We begin with a nanobody that sits against the helices and neighboring loops of its target, the response regulatory domain of hybrid signal transduction histidine kinase B from Dictyostelium discoideum. None of these binders has been made or tested; all structures and binding effects are predictions.

Target sequence: KILLVEDNFVNVKIFSKLLKDSGYIFDVAHNGVEAVECVKKGAYDLILMDCQMPEMDGFEATTAIRELEKSNLIESPPSKKHSHVVIVALTANSGYKDKQKCLSVGMNDFLQKPIKTSDILIQMIKKH

Starting nanobody: QVQLVEYGGGSVQAGGYLRLSCVASGSIAGALFTGWYRQAPGKERELVASINIRDKPDYADSVKGRFTISRDNAKNTVYLQMNSLKPEDTAVYYCAALIKRGEFYGYWGQGTQVTVSS

Numbering runs sequentially along each chain, without an antibody scheme. The nanobody's CDR1 covers a largely hydrophobic patch, CDR2 faces charged side chains, and CDR3 lies along the target helix running through Glu60 and Leu68. Framework residues Tyr37 and Trp108 rest against the target's Leu73.

## Candidate 1

We make four mutations together: F33L, S50D, K100Q and Y105K. The binder's Phe33 packs against the target's Lys40, Leu68 and Leu73, its Ser50 hydrogen-bonds to Lys40, its Lys100 forms a salt bridge with Glu60, and its Tyr105 grazes Glu67. The calculation strongly disfavors the combination. No reliable pose emerges, and we cannot blame any one mutation.

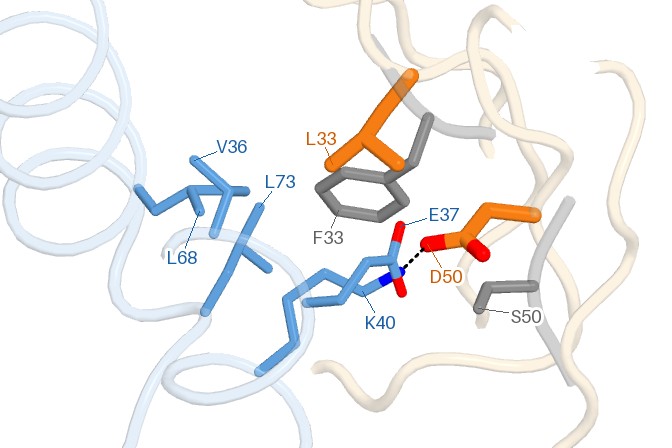
F33L and S50D near target Val36, Glu37, Lys40, Leu68 and Leu73, with old side chains gray, new ones orange and target residues blue. The close-ups each come from a single predicted structure, whose polar contacts are dashed; the text counts only contacts that most of the models share.

## Candidate 2

F104L changes a CDR3 ring that lies across the target's Glu60, Thr63, Ala64 and Glu67. Predicted binding is much weaker, and the complex is no longer confidently modeled. Leucine is still hydrophobic, so the likely loss is the broad, flat face that covers this helix.

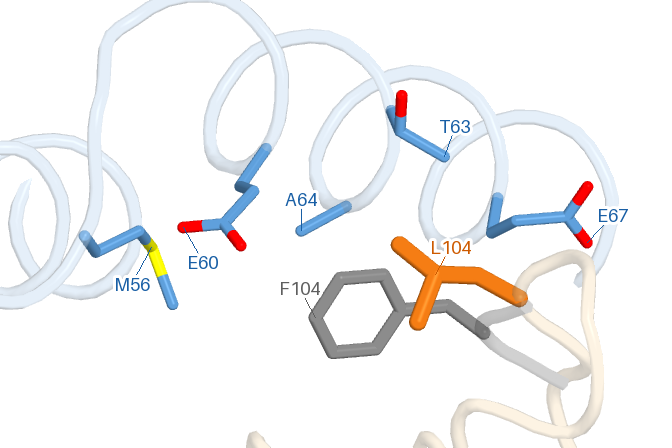
F104L with target Met56, Glu60, Thr63, Ala64 and Glu67.

## Candidate 3

Nearby, L98S replaces a leucine nestled against the target's Ala64, Glu67 and Leu68. This is heavily disfavored by the calculation, with no dependable pose. Small, polar serine probably leaves that nonpolar surface poorly covered.

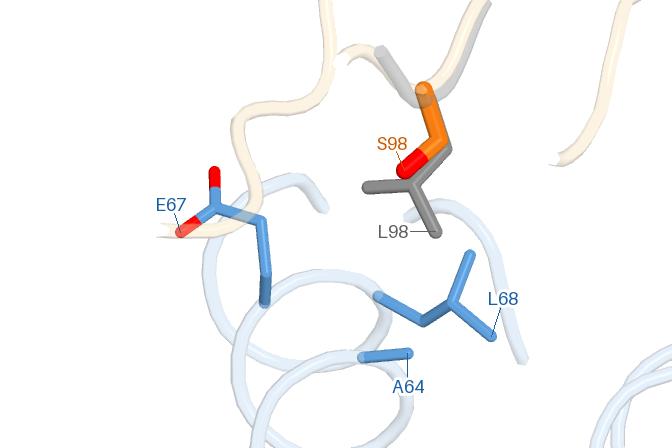
L98S, laid onto the earlier design's pose, with target Ala64, Glu67 and Leu68.

## Candidate 4

With F104W we return to the phenylalanine over the target's Glu60, Thr63, Ala64 and Glu67. Predicted binding is stronger. Tryptophan keeps those contacts and also reaches the target's Met56, suggesting that its larger ring buries more surface. This becomes the best design so far.

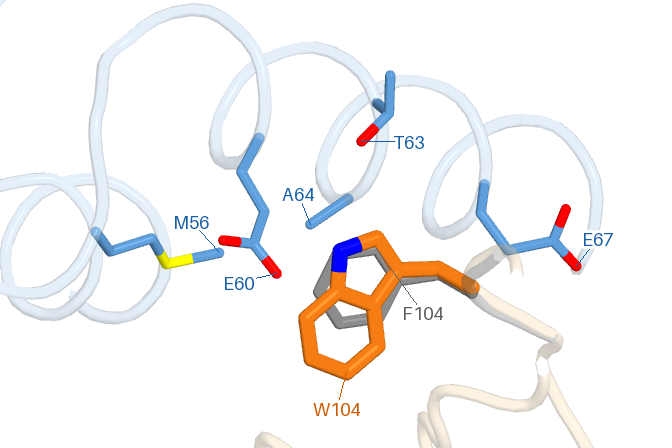
F104W with target Met56, Glu60, Thr63, Ala64 and Glu67.

## Candidate 5

In CDR2, D58L replaces an aspartate that forms a salt bridge with the target's Lys41 but sits close to its negatively charged Glu37. The calculation favors the mutation, and we keep it. Leucine packs against Lys40 and Lys41, while the binder's Phe33 gains contact with Val36. Lysine has a long hydrocarbon stem, and covering those stems while removing the repulsion plausibly outweighs the lost salt bridge.

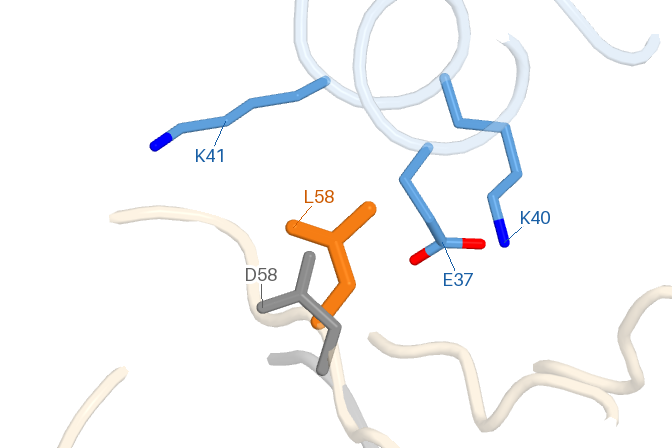
D58L with target Glu37, Lys40 and Lys41.

## Candidate 6

R54N alters the CDR2 arginine that forms a salt bridge with the target's Glu55. Predicted binding is essentially unchanged. Asparagine hydrogen-bonds to the same glutamate, so a positive charge seems dispensable here. The best design so far retains arginine.

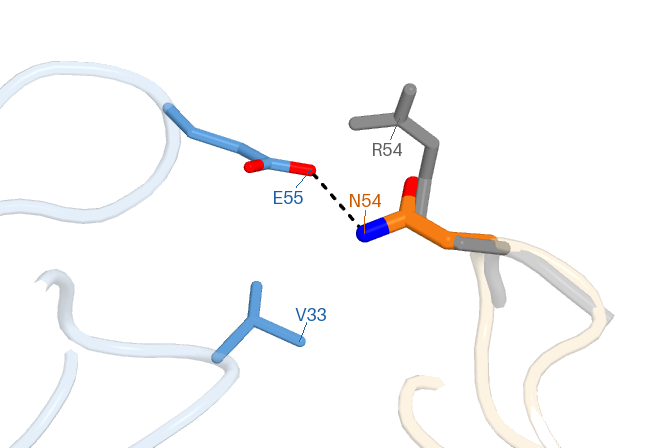
R54N with target Val33 and Glu55.

## Candidate 7

S50T adds a methyl group to the serine that hydrogen-bonds to the target's Lys40. This one is favored by the calculation and carried forward. The hydrogen bond survives, and the binder's Asn52 gains another with the target's Glu37. Threonine's branch may steady this part of CDR2 while preserving the hydroxyl.

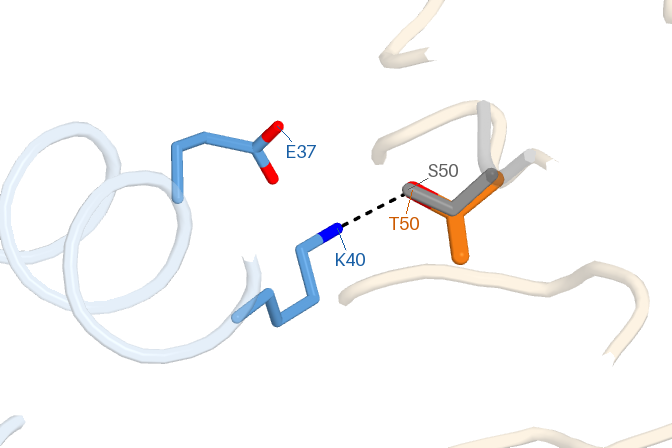
S50T with target Glu37 and Lys40.

## Candidate 8

L58F puts a ring where leucine lies against the target's Lys40 and Lys41. The result is far weaker predicted binding, so leucine stays. Phenylalanine touches only Lys41, although the binder's Thr50 now packs against Lys40. Perhaps the rigid ring fits the two stems poorly, but the contacts hardly explain so large a drop.

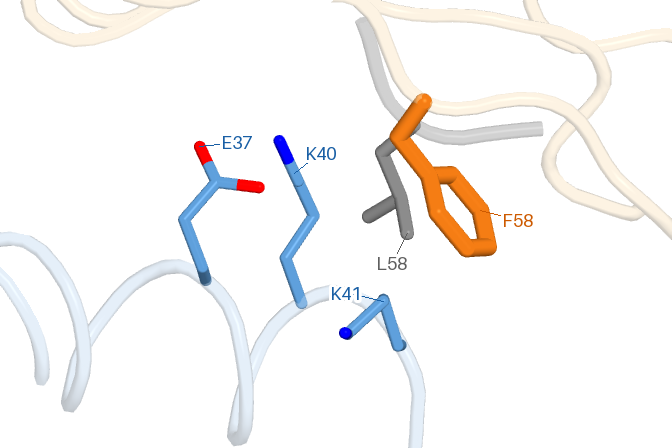
L58F with target Glu37, Lys40 and Lys41.

## Candidate 9

Next come Y59M, L98F, K100I and G106L together. The binder's Tyr59 has no lasting target contact, its Leu98 touches Ala64, Glu67 and Leu68, its Lys100 pairs with Glu60, and its Gly106 backbone hydrogen-bonds to Glu67. The set is strongly disfavored by the calculation and gives no trustworthy pose. Crowding or the missing salt bridge could be responsible, but we cannot separate them.

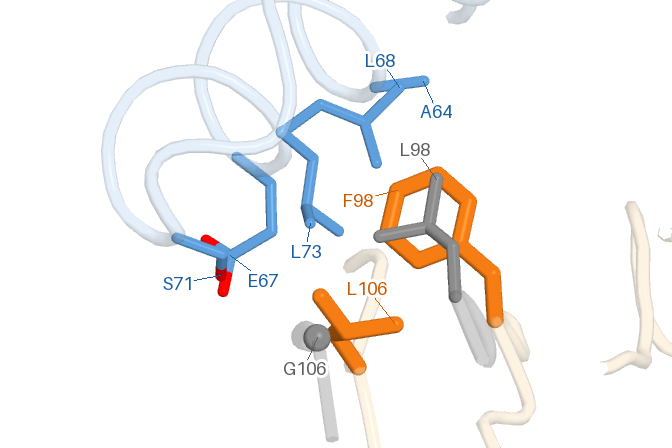
L98F and G106L with target Ala64, Glu67, Leu68, Ser71 and Leu73.

## Candidate 10

We see R54N again, now with Thr50 in the binder, and arginine still paired with the target's Glu55. Once more, predicted binding is about the same. A hydrogen bond to Glu55 apparently substitutes for the salt bridge, and the mutation is not adopted.

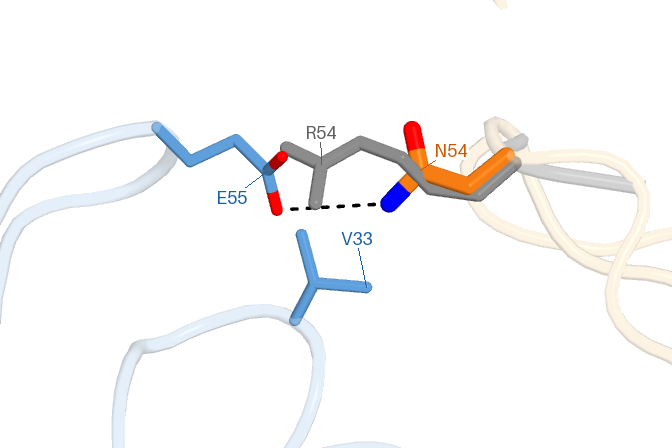
R54N with target Val33 and Glu55.

## Candidate 11

This candidate combines T34V, L98V, E103G and Y105Q. The binder's Thr34 and Glu103 make no persistent target contact, its Leu98 meets Ala64, Glu67 and Leu68, and its Tyr105 brushes Glu67. Together they give stronger predicted binding, and all four enter the best design so far.

Val98 touches only Leu68, Gln105 still skims Glu67, and Val34 and Gly103 have no steady contact. Elsewhere, the binder's Ile53 gains the target's Val33, while Trp104 loses Thr63. The loops may settle differently, but the contacts give no clear explanation, and no single mutation earns the credit.

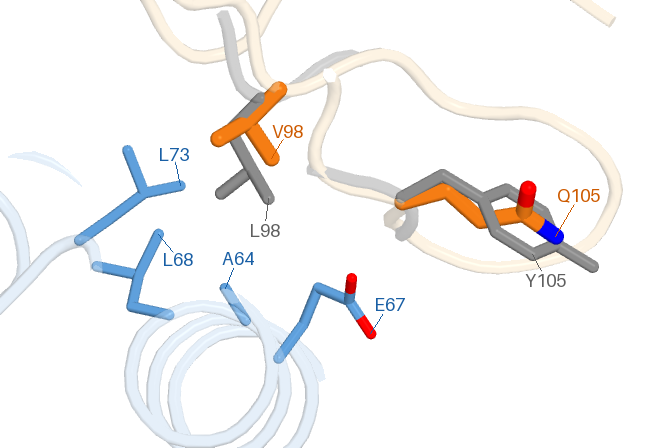
L98V and Y105Q with target Ala64, Glu67, Leu68 and Leu73.

## Candidate 12

T50I replaces a threonine that both hydrogen-bonds to and packs against the target's Lys40. Predicted binding is far weaker, without a convincing pose, and we retain threonine. Isoleucine is similarly branched but bulkier and lacks the hydroxyl, which suggests this site wants a small hydrogen-bonding residue.

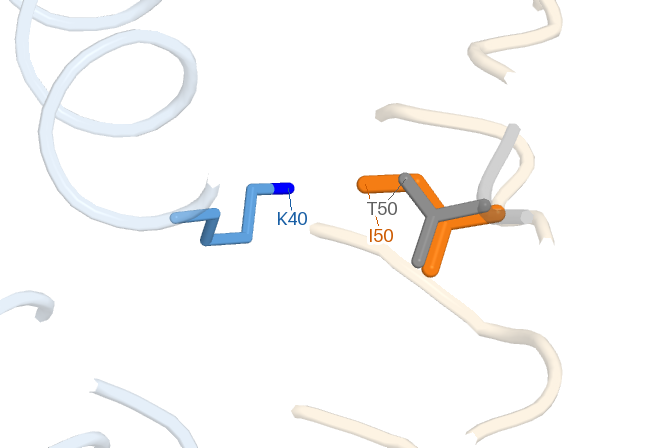
T50I with target Lys40.

## Candidate 13

V98H changes the valine resting on the target's Leu68. The calculation disfavors it by a wide margin, so valine remains. Histidine touches Ala64, Glu67 and Leu68 and hydrogen-bonds to the Ala64 backbone, yet the binder's Asn52 loses its bond to Glu37. More local contacts need not help: burying a polar ring may be costly and may shift the binder.

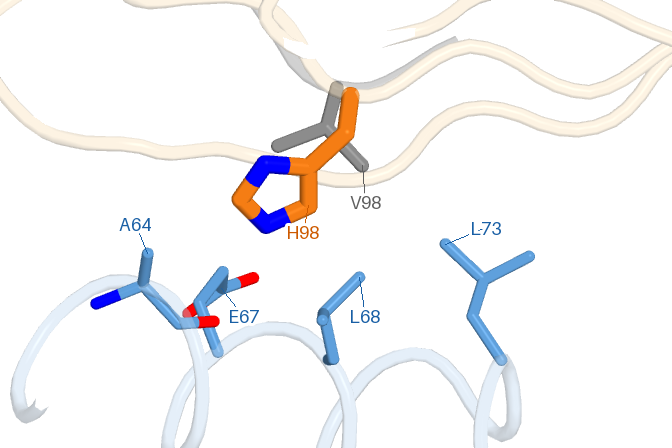
V98H with target Ala64, Glu67, Leu68 and Leu73.

## Candidate 14

W104N replaces the tryptophan that covers the target's Met56, Glu60 and Ala64 and, in this design, hydrogen-bonds to Glu60. Much weaker binding is predicted, with no credible pose, and tryptophan stays. Asparagine can donate hydrogen bonds but, like leucine earlier, probably cannot replace the aromatic surface.

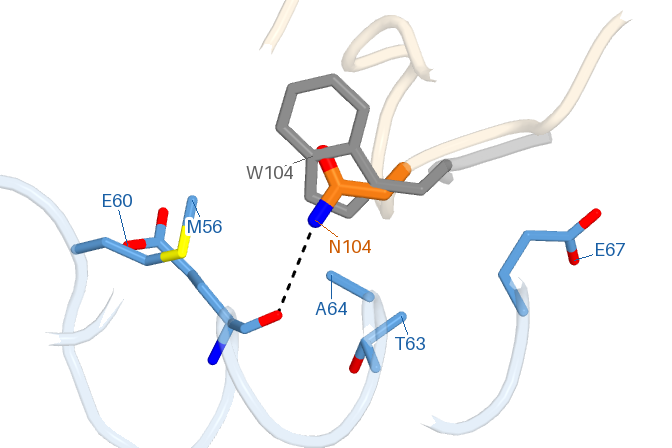
W104N with target Met56, Glu60, Thr63, Ala64 and Glu67.

## Candidate 15

N52K changes the asparagine that touches and hydrogen-bonds to the target's Glu37. The mutation is sharply disfavored by the calculation, yields no reliable pose, and is dropped. Although lysine complements glutamate's charge, it may be too long here or repelled by the target's nearby Lys40.

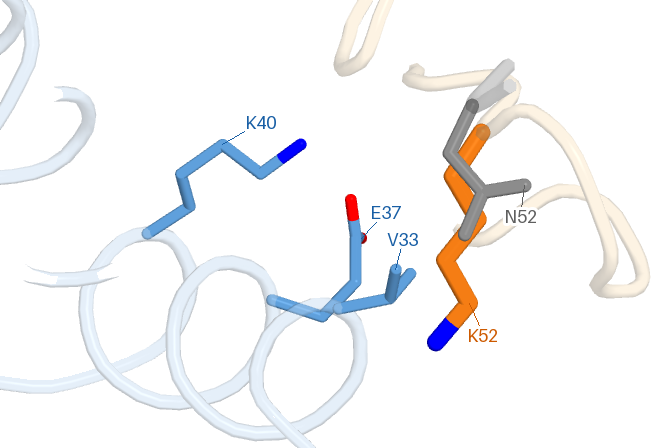
N52K with target Val33, Glu37 and Lys40.

## What this target wants

The overall best is candidate 11, carrying T34V, S50T, D58L, L98V, E103G, F104W and Y105Q. Its interface is confidently modeled, and predicted binding is much stronger than at the start.

Final nanobody: QVQLVEYGGGSVQAGGYLRLSCVASGSIAGALFVGWYRQAPGKERELVATINIRDKPLYADSVKGRFTISRDNAKNTVYLQMNSLKPEDTAVYYCAAVIKRGGWQGYWGQGTQVTVSS

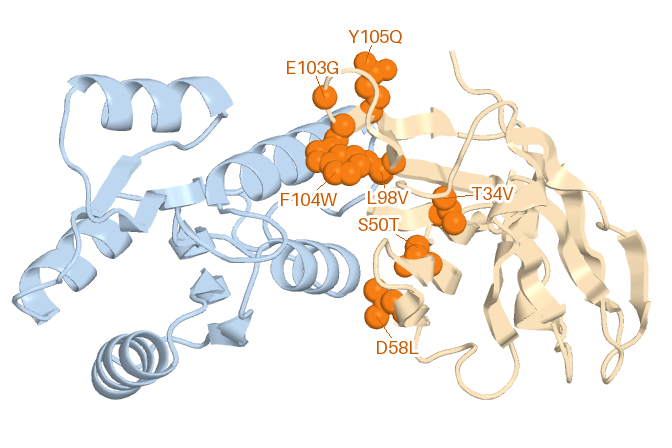
The final complex, with the target pale blue, the binder pale orange and side chains that differ from the start as orange spheres.

In CDR3, the predictions favor a large aromatic at binder position 104, preferably tryptophan, over the target's Met56, Glu60 and Ala64, and an aliphatic residue at 98 against Leu68. In CDR2, they favor threonine at 50 bonding to the target's Lys40, asparagine at 52 bonding to Glu37, and leucine at 58 along Lys40 and Lys41. Position 54 accepts arginine or asparagine.

The modeled interface also rests on the binder's Leu32 and Phe33 around the target's Val36, Tyr37 and Trp108 against Leu73, Lys100 with Glu60, and the Gly106 backbone with Glu67, though none was varied alone.

The predictions argue against shrinking binder position 104, making 98 polar, or placing isoleucine at 50, lysine at 52 or phenylalanine at 58. On this charged surface, they appear to reward close fit more than added charge pairing.